# Side-chain requirements for a minibinder against a Rhodospirillales thioesterase

A surface rich in both arginine and glycine sets a binder two chemical tasks: accommodating long, positively charged side chains, and fitting against a loop that offers mostly backbone. The site examined here, on a thioesterase from Rhodospirillales, combines these features with scattered nonpolar residues.

Target sequence: MSEAQPKRSAIEAPEAKRRSQARGGARPALEGQCKATPHTFPVRVYYEDTDAGGIVYHSNYLNFAERARTEMVRELGISQRAMLEEGEGTAFAVRSAAIDFRRPARLDDLLSVETEVIAVGGASIELGQRIIRAGDGTELVRVGVRLGYITLSGKPARIPAPVRELFAKRISERQ

Starting minibinder, 68 residues: GAKIIFDEYDGIFFFYDKDGRLIMELFKYGDKYLVDVSYKGKLIDNDFDSLEDAMEYALEVFEEVKRQ

Predicted starting complex, target first:
């Protein structure tokens, strides 16, 4: 492969210095859909989620978000238990999160936790999550999350190609 | 604009286009250096025996994306 030569795309360059498994041939990121719809997961606020004033204690929003991610992963057909038990053992772990608390949720609110896939890397997944009061559509909390795919010793690992493809079907198009 | 970020904790280079979209990651796994492209509907997994070869490929892809 020669940088000076006329020209195949670098993405399509000859195999001389690389090995590749092309995933983007006839398949767009939104295969089967023009636009990915966020995954949704319902949460009812119970007493156990609140402080004495009936307001959700801030750390519980992260628990709601985690449950929603878990259900999205399950619905994609990904077994997290199998990842832990097969081979050397791997898992998704939160590597960073940014959370913006805009308005409180209250006892007995029905919430919708929306999860969208922003990007799917070789060893990471970027997700956007929003916690919305279902009755009026108010966005209460926004969470940006980067998941790392890691061995149980904590080192990054390559996400298996079938798993990357499942997440990629959920990539949202932002405008 | 387009940028490269090195995460020293995980040892991963993240390559982003001018709009902040992830183009690819370069990282070591086992005895290989991986450049895994995930850009505009393409998923292309690449393995290299050396960091130098991996970075050469990654920079070539990065420059091509910047020209778009």
């Amino acid at each position: 492969m020669s940088e000076a030569q006329p020209k195949r795309s670098a993405i399509e360059a000859p195999e001389a210095k690389r090995r590749s498994q092309a995933r983007g041939g006839a398949r767009p990121a939104l295969e089967g859909q023009c636009k990915a719809t966020p995954h949704t997961f319902p949460v009812r606020v119970y007493y156990e989620d609140t402080d004495a004033g009936g307001i959700v204690y801030h750390s519980n929003y992260l628990n709601f978000a985690e449950r929603a991610r878990t259900e999205m992963v399950r619905e994609l057909g990904i077994s997290q238990r199998a990842m832990l038990e097969e081979g050397e053992g791997t898992a998704f772990a939160v590597r960073s999160a940014a959370i913006d608390f805009r308005r409180p949720a209250r006892l007995d609110d029905l919430l919708s936790v929306e999860t969208e896939v922003i990007a799917v890397g070789g060893a990471s997944i970027e997700l956007g999550q929003r916690i919305i009061r279902a009755g009026d559509g108010t966005e209460l909390v926004r969470v940006g999350v980067r998941l790392g795919y890691i061995t149980l010793s904590g080192k990054p690992a390559r996400i298996p190609a079938p798993v990357r493809e499942l997440f990629a079907k959920r990539i949202s198009e932002r405008q | 604009g387009a940028k490269i970020i090195f995460d020293e904790y995980d040892g991963i280079f993240f390559f982003y286009d001018k709009d902040g979209r992830l183009i690819m990651e370069l990282f070591k796994y086992g005895d290989k250096y991986l450049v895994d492209v995930s850009y505009k509907g393409k998923l292309i997994d690449n393995d290299f025996d050396s960091l130098e070869d991996a970075m050469e490929y990654a920079l070539e892809v990065f420059e091509e994306v910047k020209r778009q």

All structures and outcomes described here are computed predictions, and none has been checked by experiment. Each candidate is made from the incumbent, the best design so far, and compared with it.

## The binder's helix, sheet face and adjoining loop

The edit D53E, in the binder's helix, is predicted to be harmless but brings no gain, so the starting design remains the incumbent. The pose shifts, yet neither aspartate nor the longer glutamate holds a steady contact with the target, and the charge is conserved.

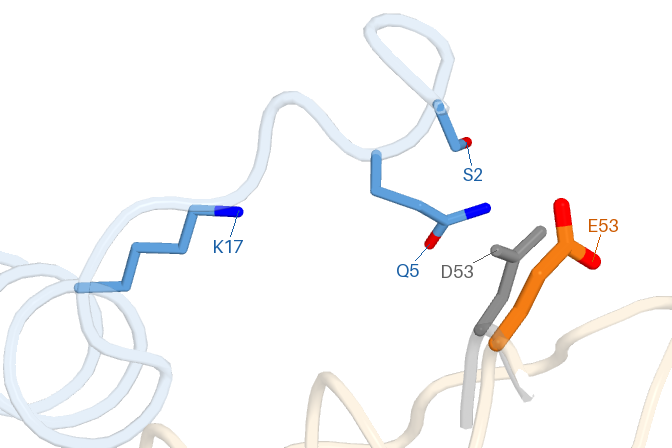
Edit D53E, with the old side chain in gray, the new one in orange and target residues Ser2, Gln5 and Lys17 in blue. Here and below, any dashes link polar atoms that lie close in one sampled model; the text follows the consensus of the predictions, so the two can differ.

A candidate pairing L34D with S38M, both on strand 4, is expected to be a much weaker binder and is dropped. Binder position 34 trades packing against target Arg158 for a salt bridge to it. Position 38 gives up a hydrogen bond to the backbone of target Val120 and rests against Gly121. In the shifted pose, binder Asp45 switches its salt bridge from target Arg164 to Arg158. Acids may be crowding around one arginine, but the two edits' effects cannot be separated.

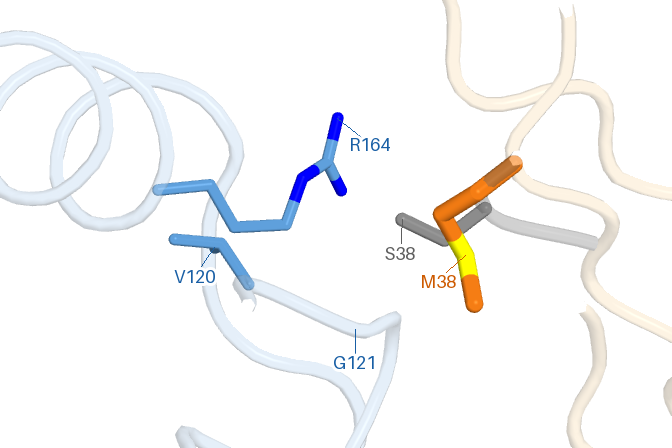
Edit S38M beside target Val120, Gly121 and Arg164.

The predicted effect of the loop edit R21A is neutral, and the incumbent stays. Binder Arg21 only grazes target Arg174, and alanine has no lasting contact. As the pose adjusts, binder Tyr9 settles against target Arg95, while binder Tyr16 loses its hydrogen bond to target Glu126.

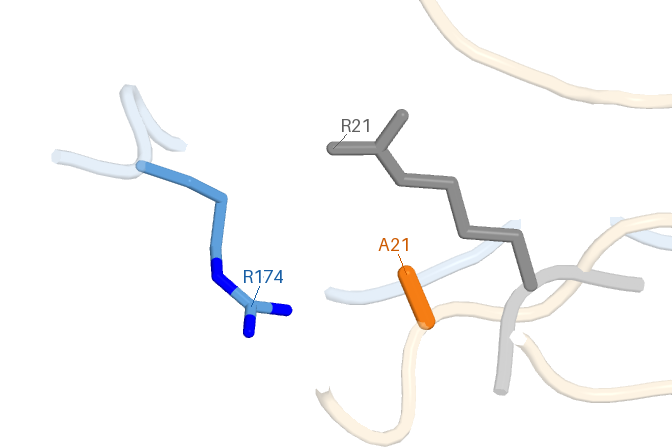
Edit R21A near target Arg174.

Next door, L22W is predicted to destabilize the complex and is set aside. Binder Leu22 lies against target Ala119, whereas tryptophan also reaches Val120, Gly121 and Ser124. The binder moves, however, and on strand 5 its Leu43 leaves target Arg164 and Glu165 while its Asn46 loses a backbone hydrogen bond to target Arg158. Fitting the large ring probably costs contact elsewhere on the sheet.

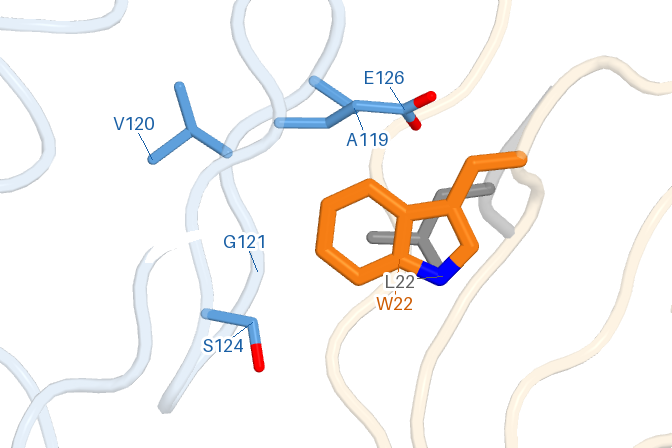
Edit L22W with target Ala119, Val120, Gly121, Ser124 and Glu126.

With Y16N on strand 2, the candidate is predicted to bind about as well as the incumbent, which is retained. Asparagine loses the tyrosine's hydrogen bond to target Glu126. Meanwhile target Arg158 gains packing from binder Asp36 and a salt bridge from binder Asp45, so the lost bond may be either minor or compensated.

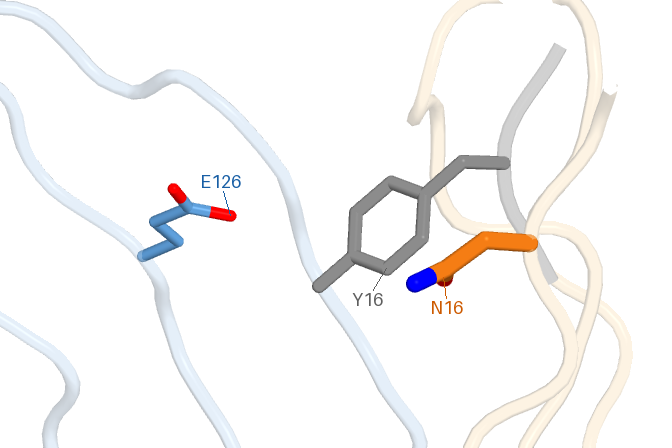
Edit Y16N opposite target Glu126.

## The target's glycine loop and Arg158

E25H, on strand 3, is predicted to be harmful and is not kept. Binder Glu25 sits against target Gly121 and hydrogen-bonds to Ser124 and to the backbone of Gly122 and Ala123. Histidine preserves the backbone bonds and adds packing, but loses the bond to Ser124. A carboxylate can accept hydrogen bonds from several directions, which plausibly suits this loop better than an imidazole ring does.

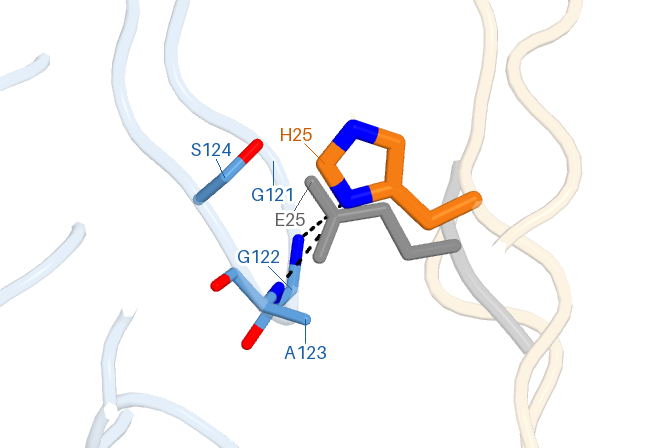
Edit E25H at target Gly121, Gly122, Ala123 and Ser124.

Combining E25Y with L43W on strand 5 has a strongly negative predicted effect, and both edits are discarded. In the incumbent, Glu25 engages the target's glycine loop and Leu43 lies along its helix at Arg164, Glu165 and Ala168. The candidate cannot be placed reliably, so its contacts are unknown. Either bulky ring might obstruct the fit.

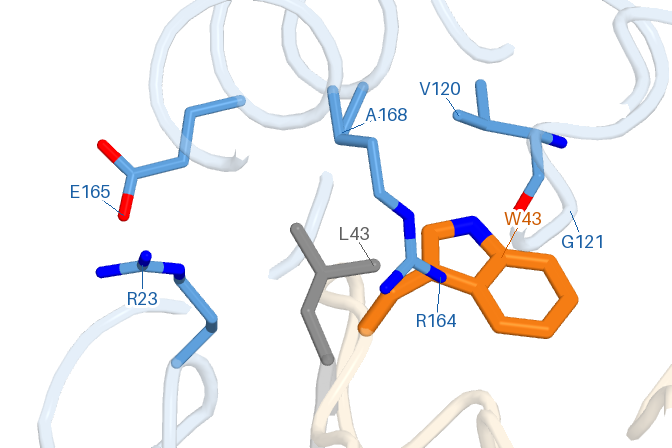
Edit L43W, with the variant laid onto the incumbent's pose, near target Arg164, Glu165 and Ala168.

L34H leaves predicted binding essentially unchanged and is not adopted. Like leucine, histidine lies against target Arg158, and it adds a hydrogen bond. Among the accompanying shifts, that arginine gains a salt bridge from binder Asp45 and loses its bond to the backbone of binder Asn46. Position 34 thus appears to tolerate a polar side chain that preserves the packing.

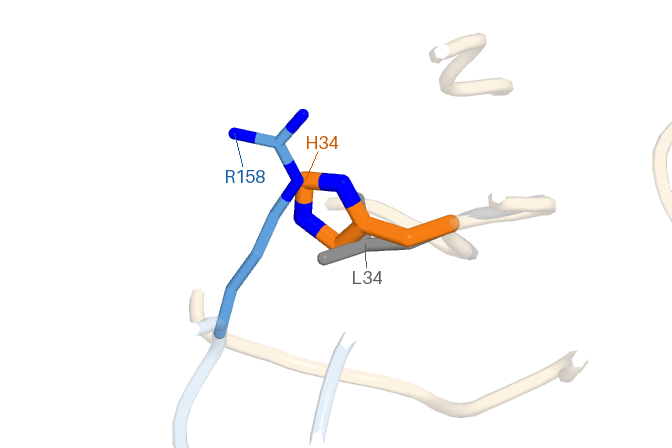
Edit L34H against target Arg158.

The strand 4 edits D36W and V37Q are together predicted to destabilize the complex severely, so the incumbent stands. Binder Asp36 fits against target Gly122 and forms a salt bridge with Arg158, while binder Val37 only brushes target Arg164. No dependable pose emerges for the candidate. Replacing a compact acid with a large ring is a plausible cause, although glutamine could also disturb the strand.

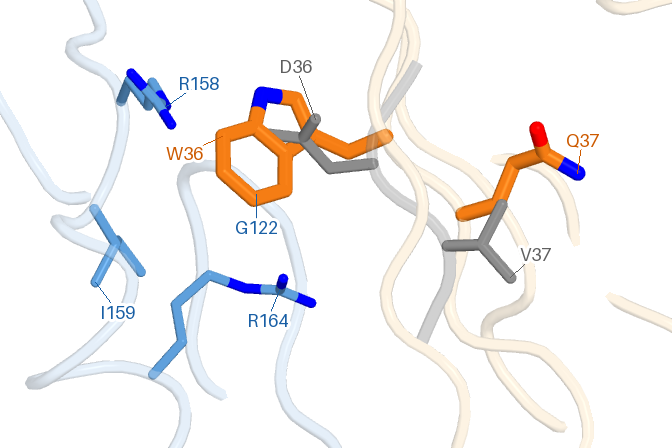
Edits D36W and V37Q with target Gly122, Arg158, Ile159 and Arg164.

## The binder's strands and the target's Val120 region

F6Y, on strand 1, is predicted to be helpful, and this candidate becomes the incumbent. The edit adds a hydroxyl to the ring and the pose shifts, but neither residue touches the target consistently. The contacts do not explain the gain.

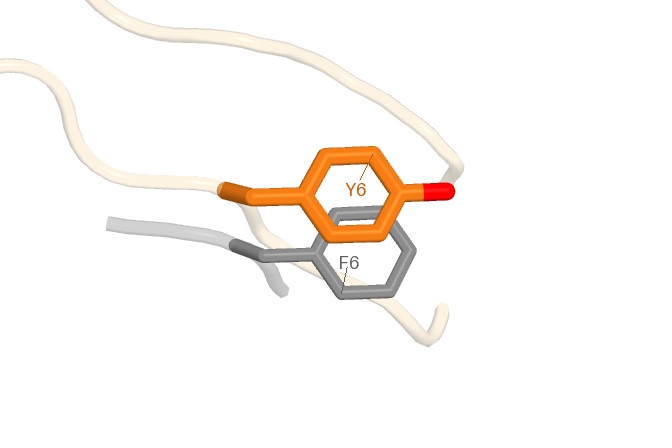
Edit F6Y, with no target residue close enough to be drawn.

Adding M24R on strand 3 and S38F on strand 4 is expected to give a stronger binder, and both join F6Y in the new incumbent. Binder position 24 has no steady target contact before or after. Like serine, Phe38 hydrogen-bonds to the backbone of target Val120, doing so through its own backbone, and it also nestles against Val120, Ala168 and Ile171. Binder Glu25 gains a bond to the backbone of target Ser124, although some contacts lapse, including that of binder Phe27 with target Ala157. Covering the nonpolar patch is an attractive explanation, but neither edit is tested alone.

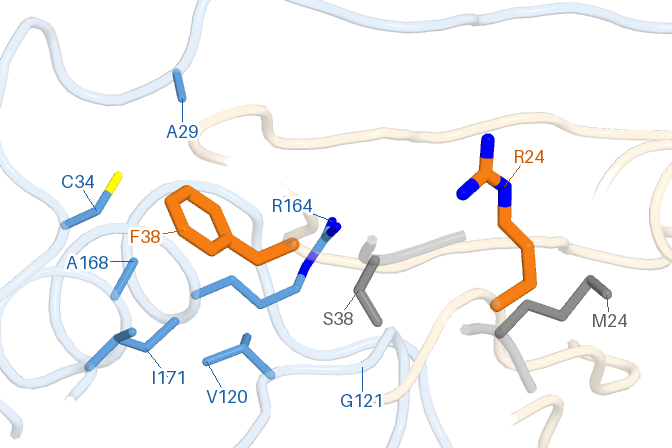
Edits S38F and M24R, with target residues including Val120, Ala168 and Ile171.

Y29D on strand 3 with N46T on strand 5 makes little predicted difference, and neither is carried forward. Binder Tyr29 leans on target Ala157 and Arg158; aspartate keeps the Ala157 contact and hydrogen-bonds to the Arg158 backbone. Binder position 46 goes from a glancing contact with that arginine to a hydrogen bond through its own backbone. The new bonds may roughly offset the lost aromatic packing.

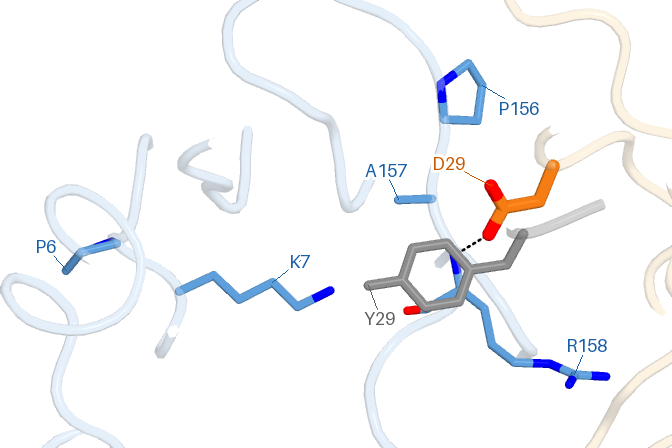
Edit Y29D near target Pro156, Ala157 and Arg158.

With F48A on strand 5, the candidate is predicted to bind worse and is rejected. Neither side chain has a persistent target contact, but the pose moves, and target Arg158 exchanges binder Asp47 for Asp45 as a salt-bridge partner. The phenylalanine may support the binder's own fold and so help position this strand.

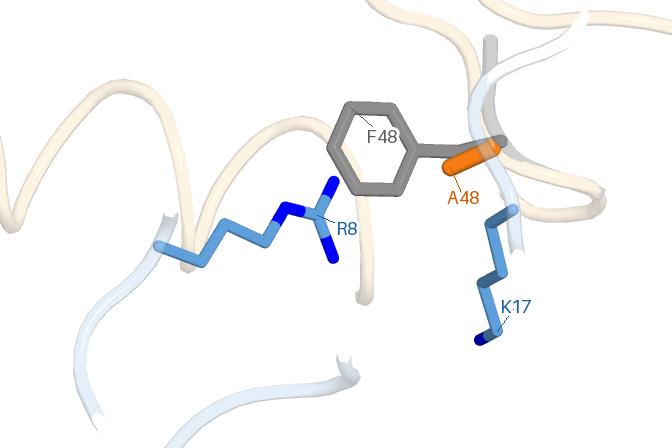
Edit F48A, with the old binder laid onto the new pose, near target Arg8 and Lys17.

F48G together with the helix edit D53N is predicted to be very harmful, leaving the incumbent in place. Neither original residue steadily contacts the target, and the candidate has no reliable placement. Glycine removes the ring and loosens the backbone, consistent with a structural role for binder Phe48, though D53N may contribute.

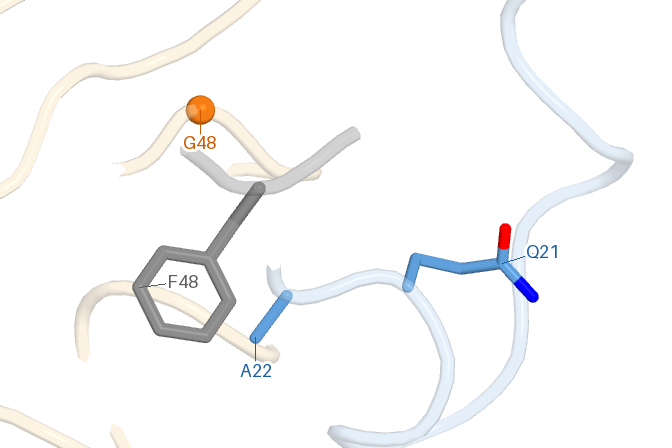
Edit F48G, with the variant laid onto the incumbent's pose, near target Gln21 and Ala22.

## The binder loop facing target Arg95

The loop edits Y9R and D10I yield a candidate predicted to bind far worse, and it is dropped. In the incumbent, Tyr9 rests on target Arg95, while Asp10 forms a salt bridge with it and touches target Pro156. The new Arg9 hydrogen-bonds to the Arg95 backbone but brings like charges together, and Ile10 offers that arginine only packing. Binder Asp7 also loses its salt bridge to target Arg146. A poorer charge match probably underlies the pair's effect.

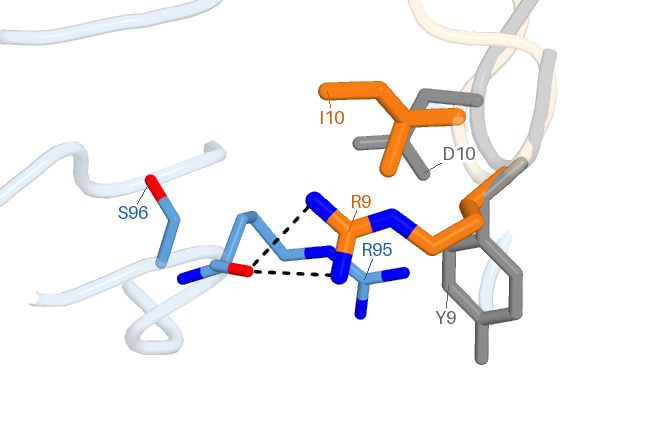
Edits D10I and Y9R, with the old binder laid onto the new pose, beside target Arg95 and Ser96.

For D10Q with the helix edit E56K, the predicted effect is negative, and the incumbent holds. Binder Gln10 lies against target Arg95 and hydrogen-bonds to Arg146, but lacks the aspartate's salt bridge and its contact with Pro156. Binder Glu25 also loses its bond to the backbone of target Ser124. Position 56 makes no steady target contact with either side chain. The missing salt bridge is a likely cause, although reversing a charge on the helix could matter too.

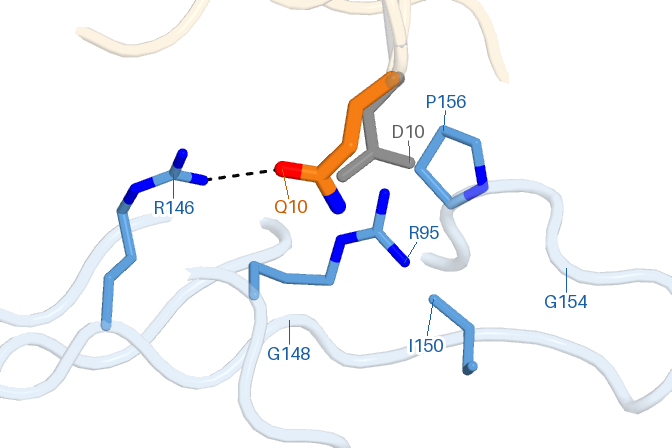
Edit D10Q with target residues including Arg95, Arg146 and Pro156.

## The interface as a whole

The best design carries F6Y, M24R and S38F. It is expected to be a much stronger binder than the starting design, and its interface is modelled with confidence.

Final sequence: GAKIIYDEYDGIFFFYDKDGRLIRELFKYGDKYLVDVFYKGKLIDNDFDSLEDAMEYALEVFEEVKRQ

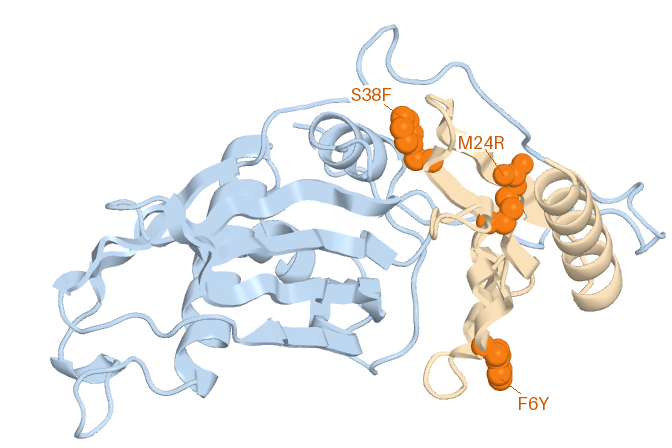
The final complex, with the target in pale blue, the binder in pale orange and side chains that differ from the start as orange spheres.

The predictions favor a binder that meets this target's arginines with acids: Asp7 for target Arg146, Asp10 for Arg95, Asp36 and Asp47 for Arg158, and Asp45 for Arg164. At the target's glycine loop, they prefer the hydrogen-bonding carboxylate of binder Glu25 to histidine. Aromatic and aliphatic side chains supply the packing, with binder Phe27 against the glycine loop and Arg158, Leu43 along the target helix, and Phe38 over target Val120, Ala168 and Ile171, although the gain with Phe38 is seen only alongside Arg24. Away from the interface, the predictions favor tyrosine at binder position 6 and phenylalanine at 48, while positions 16, 21, 29, 34, 46 and 53 tolerate at least one alternative.

They disfavor tryptophan at binder position 22 and removal of the ring at 48. On the less direct evidence of paired edits, they also argue against large aromatics at 25, 36 or 43, and against adding positive charge or removing the acid opposite target Arg95.